# Antibody mutations against a DUF3489 domain-containing protein

The target, a DUF3489 domain-containing protein from Alphaproteobacteria: MSRLHLSEPETKSKMVTKQQTLIDMLKRQQGATLDEIVEATGWQKHTARGAMSGALKKRLGHLISSEKEERGRVYRIEEA

The starting antibody Fv, numbered sequentially along each chain: VH: EVQLQESGAELMKPGASVKISCKATGYTFTGNYIEWIKQRPGHSLEWIGEIKPSSGRTYYNEKVKGKVTFTADASSNTAYMQLSSLTSEDSAVYYCARKNSAIDYWGQGTTLTVSS VL: DIELTQSPATLSVTPGDSVSLSCRASQSVSVLLHWYQQKSHESPRLLIKYANKLESGIPSRFSGSGSGTDFTLSINSVETEDFGVYFCQQSGSSLPTFGGGTKLDIK

All structures and binding outcomes here are computed predictions, not measurements.

## Light-chain CDR1 and the CDR3 loops

Light-chain Val29, in CDR1, just brushes target Asp24. Briefly, what does Val29→Glu do to binding?

It is predicted to impair it severely, and no reliable pose emerges. An acid near Asp24 may be repelled, or may unsettle the loop. The starting design remains the reference, which changes only when a trial improves on it.

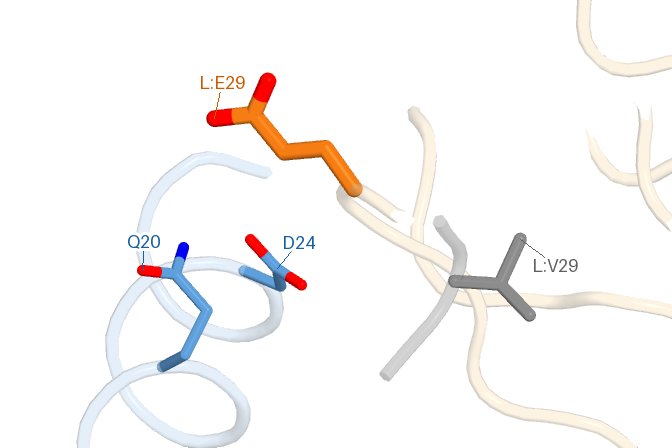
Light-chain Val29→Glu overlaid on the reference pose near target Gln20 and Asp24, with the old side chain gray, the new one orange and target residues blue. In every panel, a dashed line is a polar contact in that particular model; some don't hold up in repeat predictions, and the text doesn't count them.

In the CDR3 loops, heavy-chain Ser101 hydrogen-bonds to target Glu39 and light-chain Ser93 grazes target Arg28. With Ser101→Tyr and Ser93→Gly, does the binder hold on any differently?

Yes, its predicted hold loosens. Tyr101 lies against target Glu36 and Glu39, and Gly93 stays marginal, but hydrogen bonds to target Gln30 and Glu70 disappear elsewhere. Either mutation could be responsible.

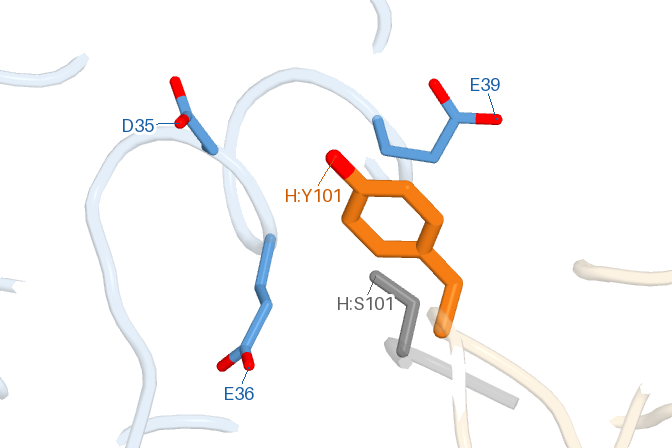
Heavy-chain Ser101→Tyr with target Asp35, Glu36 and Glu39.

## Heavy-chain position 59 and light-chain position 32

Heavy-chain Tyr59, in CDR2, rests on target Gln29 and Gln30 and hydrogen-bonds to the Gln29 backbone. How would you describe the impact of Tyr59→Trp?

Negligible, the prediction suggests. Trp59 still covers Gln29 but gives up the other contacts, while heavy-chain Tyr33 gains a hydrogen bond to target Glu69. Another aromatic ring seems an adequate substitute.

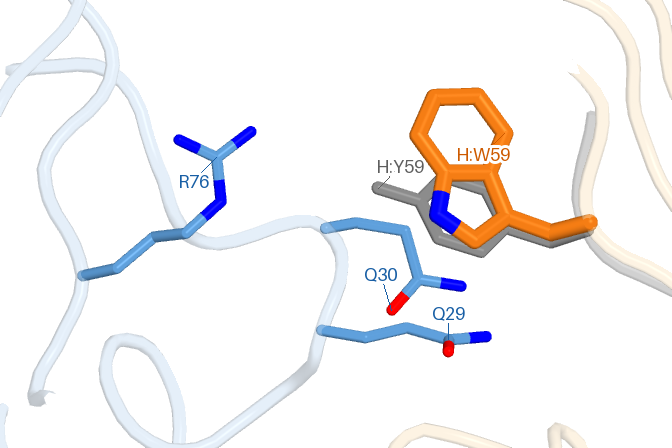
Heavy-chain Tyr59→Trp with target Gln29, Gln30 and Arg76.

Light-chain Ser94, in CDR3, shares that target loop with heavy-chain Tyr59, hydrogen-bonding to both Gln29 and Gln30. Would Tyr59→Asn with Ser94→Gly hurt the grip?

Yes, modelled binding weakens drastically, leaving no dependable pose. Removing a ring and a hydroxyl together probably deprives the loop of support from both chains.

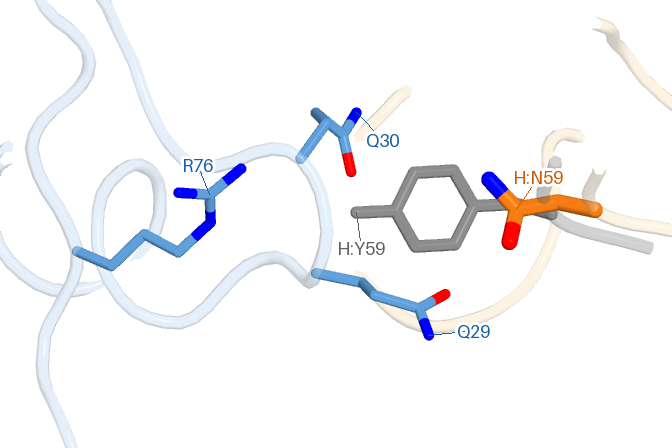
Heavy-chain Tyr59→Asn with target Gln29, Gln30 and Arg76.

Light-chain Leu32, in CDR1, sits against Thr21, Asp24 and Met25 on a target helix. Does Leu32→Pro weaken binding when paired with heavy-chain Tyr59→Glu, at the Gln29 and Gln30 contact?

Yes, by a large predicted margin. The binder shifts, Pro32 only skims target Thr21 and Ala40, and Glu59 retains just Gln29. Both mutations likely sacrifice close packing, and proline may also distort its loop.

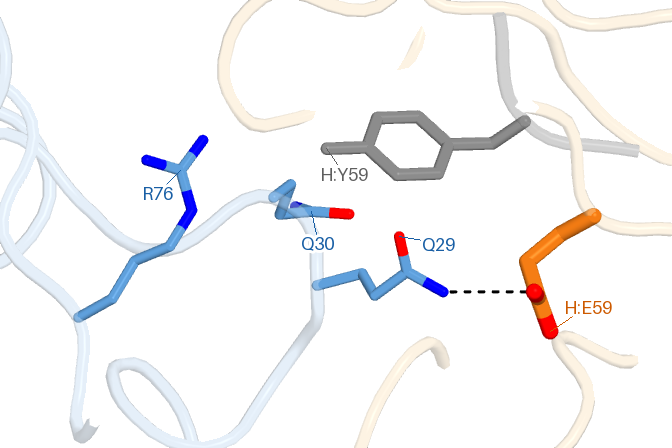
Heavy-chain Tyr59→Glu with target Gln29, Gln30 and Arg76.

Is light-chain Leu32→Phe alone, at that same contact with target Thr21, Asp24 and Met25, worth pursuing?

No, it is expected to bind far worse, and no convincing pose is found. Since phenylalanine is also hydrophobic, the site probably depends on leucine's size and branched shape.

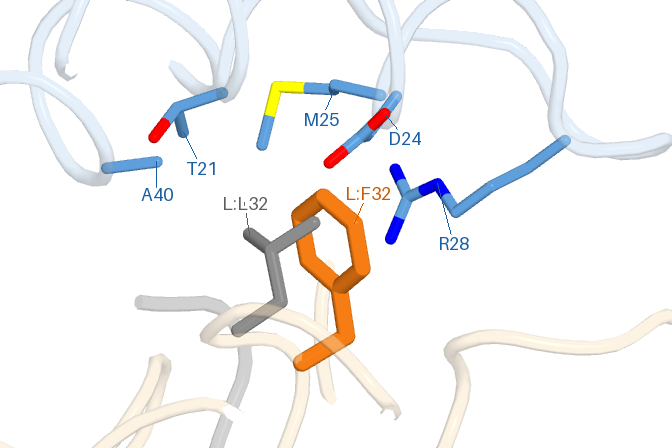
Light-chain Leu32→Phe with target Thr21, Asp24, Met25, Arg28 and Ala40.

## The CDR3 and CDR1 loops

Heavy-chain Ser101 bonds to target Glu39, and light-chain Ser93 lies at the edge of target Arg28. In short, what do Ser101→Lys and Ser93→Asp do to binding?

They impair it in the model. Lys101 forms salt bridges with target Asp35 and Glu39, while Asp93 remains peripheral. The contacts do not explain the decline, though both pairs that alter Ser93 fare worse.

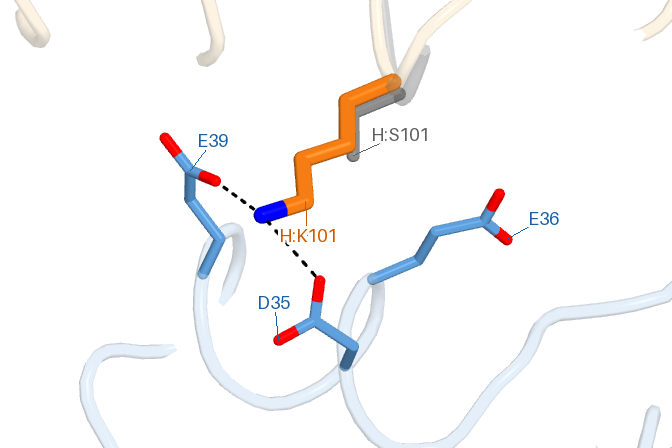
Heavy-chain Ser101→Lys with target Asp35, Glu36 and Glu39.

Heavy-chain Tyr33, in CDR1, leans on target Arg71. If we combine Tyr33→Phe with heavy-chain Ser101→Gly, at the Glu39 contact, does the hold change?

Yes, it is predicted to hold on better, and this variant becomes the reference. Phe33 keeps the Arg71 contact, and Gly101 makes no lasting contact. Both hydroxyls appear dispensable, but the contacts reveal neither why the pair helps nor which mutation matters.

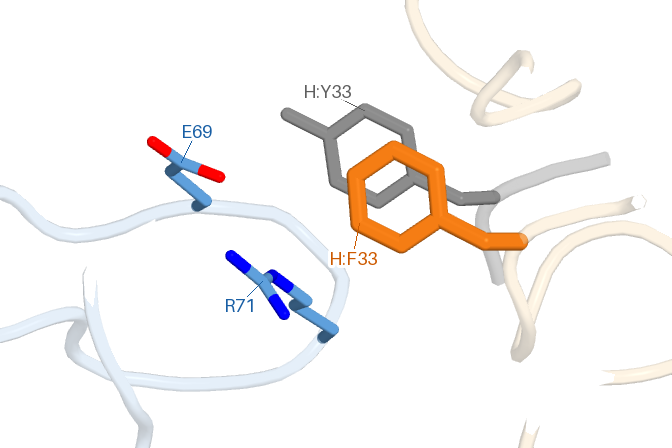
Heavy-chain Tyr33→Phe with target Glu69 and Arg71.

Light-chain Ser30, in CDR1, touches target Thr21 and hydrogen-bonds to Asp24. What is the impact of Ser30→Thr?

Most likely negligible, by the prediction, so it is not kept. Thr30 contacts target Gln20 and Thr21 and moves its hydrogen bond to Thr21. Heavy-chain Arg57 gains salt bridges to target Glu67 and Glu69, while light-chain Leu32 leaves Asp24. The exchanges seem to balance.

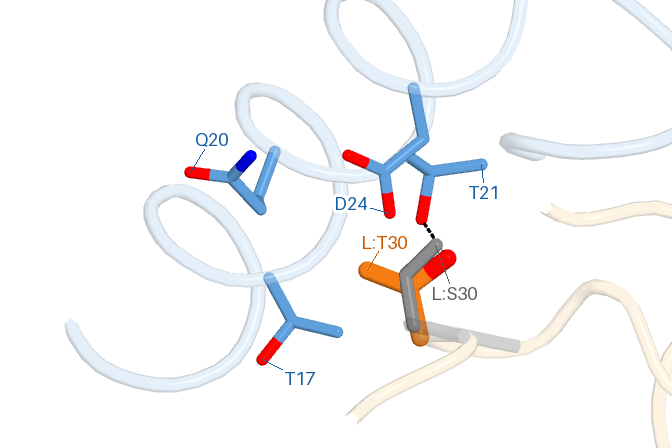
Light-chain Ser30→Thr with target Thr17, Gln20, Thr21 and Asp24.

Heavy-chain Gly31, in CDR1, scarcely reaches target Arg71. Would Gly31→Ser hurt the grip?

No, predicted binding holds steady. Ser31 makes the same faint contact, probably too distant to matter.

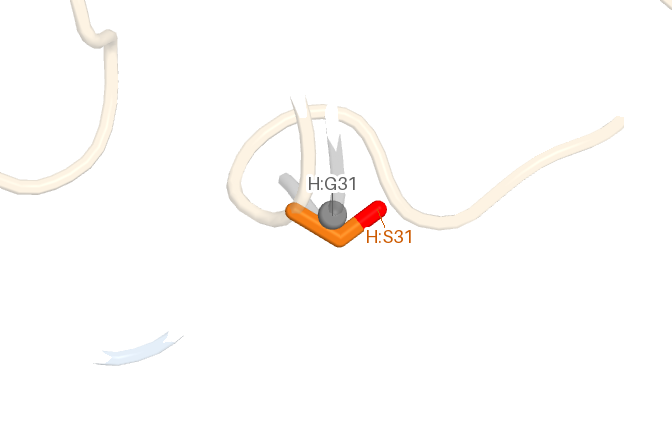
Heavy-chain Gly31→Ser, with no target residue close enough to draw.

## The light-chain face

Light-chain Ser28, in CDR1, has no consistent contact with the target. Does Ser28→Tyr weaken binding?

Yes, sharply in the prediction. Tyr28 reaches target Gln20, but heavy-chain Ser54 loses target Glu70, and both heavy-chain Tyr59 and light-chain Ser94 lose target Gln30. The added bulk may gain a rim contact at the expense of more useful ones.

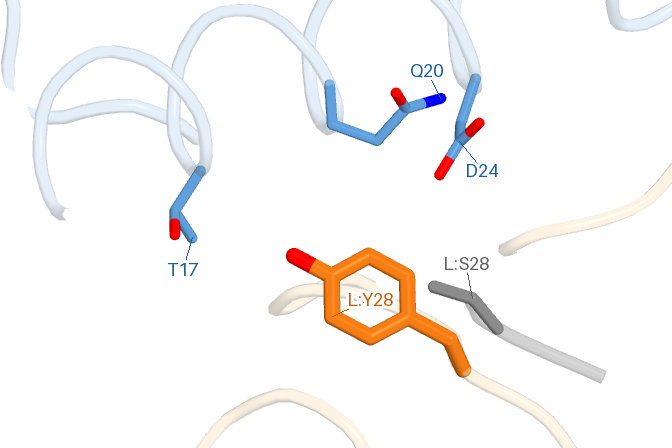
Light-chain Ser28→Tyr with target Thr17, Gln20 and Asp24.

Light-chain Leu32 covers target Thr21, Asp24 and Met25, and light-chain Gly92, in CDR3, grazes Asp24 and Arg28. Is Leu32→Met with Gly92→Trp worth pursuing?

No, computed binding is much worse. Trp92 presses against target Asp24, Met25 and Arg28, while Met32 keeps only Met25. The pose moves, and heavy-chain Glu50 loses its hydrogen bond to target Gln30. The large ring may displace the binder, though losing leucine could also be responsible.

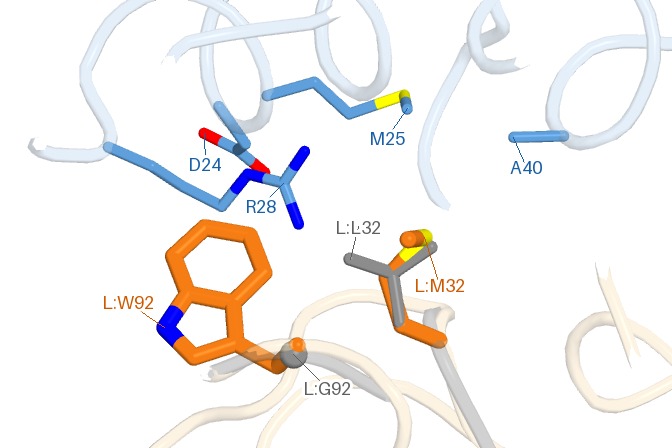
Light-chain Gly92→Trp and Leu32→Met, with the old binder overlaid on the new pose, beside target Asp24, Met25, Arg28 and Ala40.

In light-chain CDR2, Tyr50 lies against target Glu39 and Ala40, which Lys53 touches lightly. Briefly, what do Tyr50→Arg and Lys53→Asp do to binding?

They are predicted to impair it badly, with no trustworthy pose. The pair removes an aromatic surface from the target helix and puts an acid near Glu39, and either could be costly.

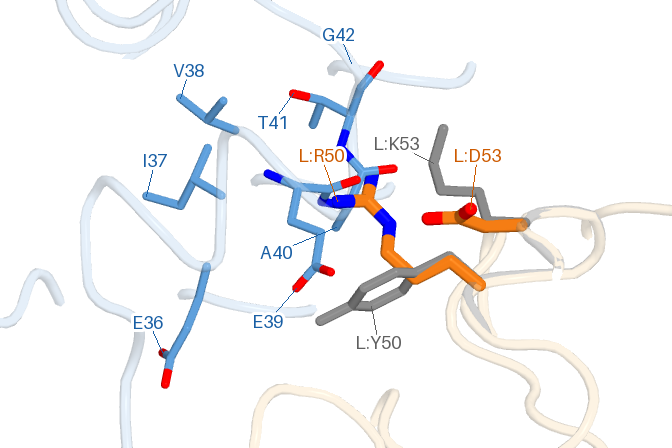
Light-chain Tyr50→Arg and Lys53→Asp overlaid on the reference pose beside target residues Glu36 through Gly42.

## Loops across both chains

Heavy-chain Gly101 makes no stable contact, while light-chain Ser30 meets target Thr21 and Asp24. With Gly101→Phe and Ser30→Thr, does the binder hold on differently?

Yes, its modelled hold improves, and both mutations enter the reference. Phe101 spreads across target Asp35, Glu36 and Glu39, and Thr30 again bonds to Thr21. Since Thr30 alone was neutral, Phe101 probably drives the gain by covering the carbon portions of those acidic side chains. The similar Tyr101 fared worse, but with a different partner mutation and reference.

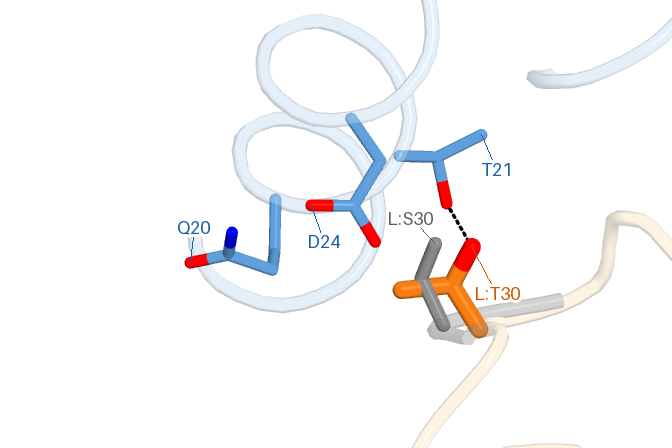
Light-chain Ser30→Thr with target Gln20, Thr21 and Asp24.

Heavy-chain Ser54, in CDR2, contacts target Glu70, and light-chain Leu32 now rests on Thr21 and Met25. How would you describe the impact of Ser54→Tyr with Leu32→Asp?

Strongly negative in the prediction, which settles on no credible pose. Aspartate puts charge against a nonpolar patch near target Asp24, a plausible cause, although Tyr54 may contribute.

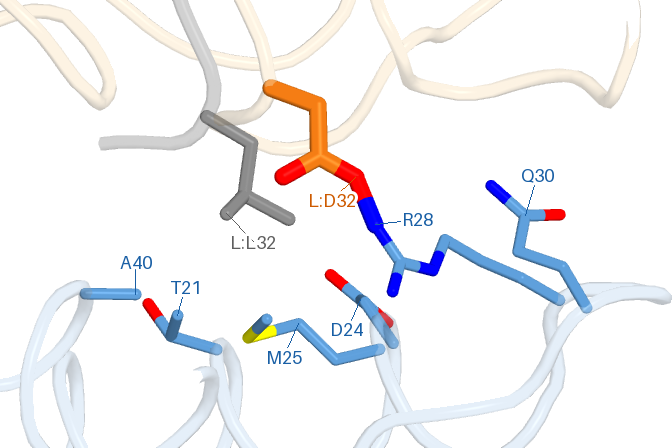
Light-chain Leu32→Asp with target Thr21, Asp24, Met25, Arg28, Gln30 and Ala40.

Heavy-chain Gly31 still only brushes target Arg71. Would Gly31→Ser hurt the grip of this reference?

No, binding is expected to stay level, and the mutation is not kept. Ser31 remains marginal, and heavy-chain Tyr59 loses its hydrogen bond to the target Gln29 backbone at no evident cost.

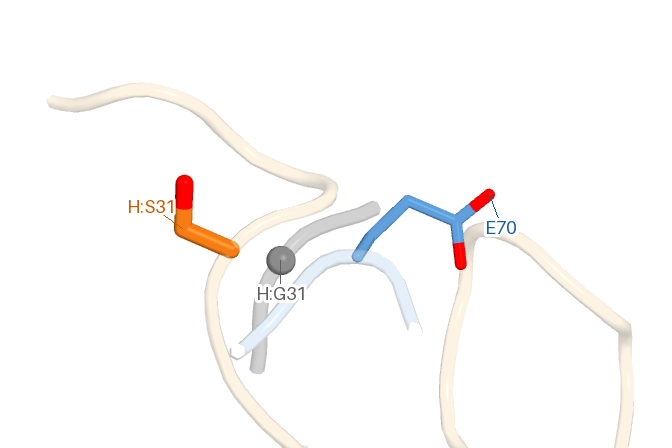
Heavy-chain Gly31→Ser with target Glu70.

Heavy-chain Lys52, in CDR2, forms a salt bridge with target Glu69 but also sits near the positive Arg71. Does Lys52→Asp weaken binding?

No, it strengthens predicted binding and joins the reference. Asp52 faces a like charge in Glu69, and heavy-chain Tyr59 loses its backbone bond, but heavy-chain Phe33 gains contact with target Gln30. A shorter side chain and relief of the Arg71 repulsion may help, though the contacts explain this only partly.

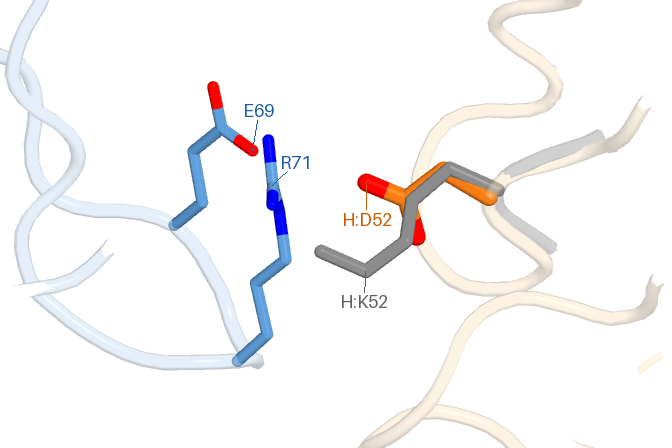
Heavy-chain Lys52→Asp with target Glu69 and Arg71.

In light-chain CDR3, Gly92 skims target Asp24 and Arg28, and Ser94 hydrogen-bonds to Gln29 and Gln30. Is Gly92→Asp with Ser94→Arg worth pursuing?

No, it is predicted to bind far worse, without a well-defined pose. Two larger, charged side chains may crowd this close approach to the target loop.

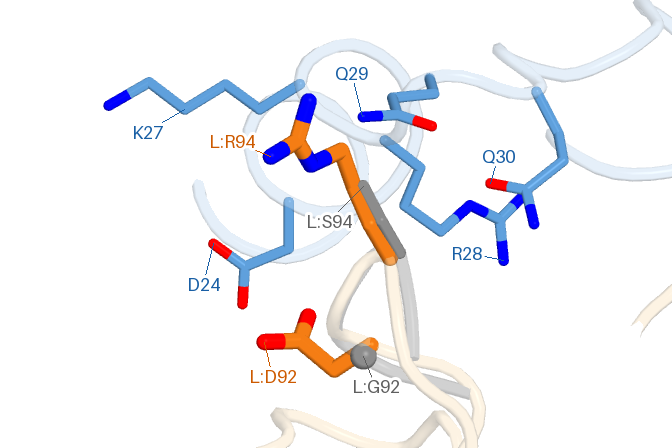
Light-chain Ser94→Arg and Gly92→Asp overlaid on the reference pose beside target Asp24, Lys27, Arg28, Gln29 and Gln30.

## The whole interface

The best design carries heavy-chain Tyr33→Phe, Lys52→Asp and Ser101→Phe (by way of glycine), plus light-chain Ser30→Thr. It is predicted to bind far better than the start, with a confidently modelled interface.

Its sequence: VH: EVQLQESGAELMKPGASVKISCKATGYTFTGNFIEWIKQRPGHSLEWIGEIDPSSGRTYYNEKVKGKVTFTADASSNTAYMQLSSLTSEDSAVYYCARKNFAIDYWGQGTTLTVSS VL: DIELTQSPATLSVTPGDSVSLSCRASQSVTVLLHWYQQKSHESPRLLIKYANKLESGIPSRFSGSGSGTDFTLSINSVETEDFGVYFCQQSGSSLPTFGGGTKLDIK

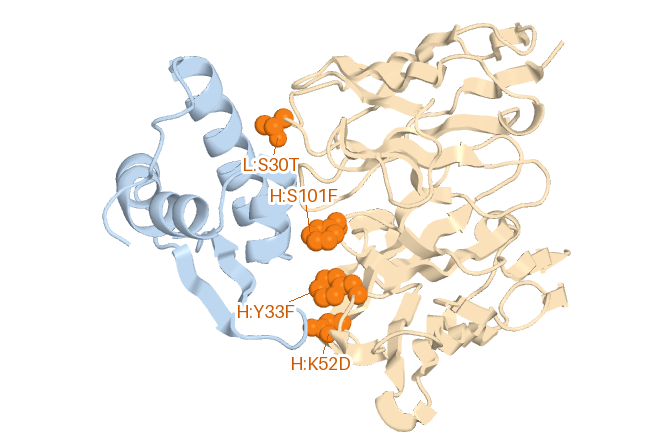
The final complex, with the target pale blue, the binder pale orange and side chains that differ from the start as orange spheres.

Against target Thr21 and Met25, the predictions favor leucine at light-chain 32, with serine or threonine at light-chain 30. For the target's Arg28 to Gln30 loop, they favor small residues at light-chain 91, 92 and 94, an aromatic at heavy-chain 59, and the hydrogen bond from heavy-chain Glu50.

On the target helix bearing Asp35, Glu36 and Glu39, the favored arrangement is heavy-chain Phe101 with light-chain Tyr50, Lys49 and Lys53. Around target Glu67 to Arg71, it is heavy-chain Phe33, Asp52 and Ser54, with Arg57 supplying salt bridges.

The predictions argue against replacing light-chain Leu32, adding bulk at light-chain 28 or placing an acid at light-chain 29. Paired mutations also suggest caution at light-chain 92 to 94. Extra contacts or salt bridges alone do not ensure better predicted binding, especially if the hold on target Gln29 and Gln30 suffers.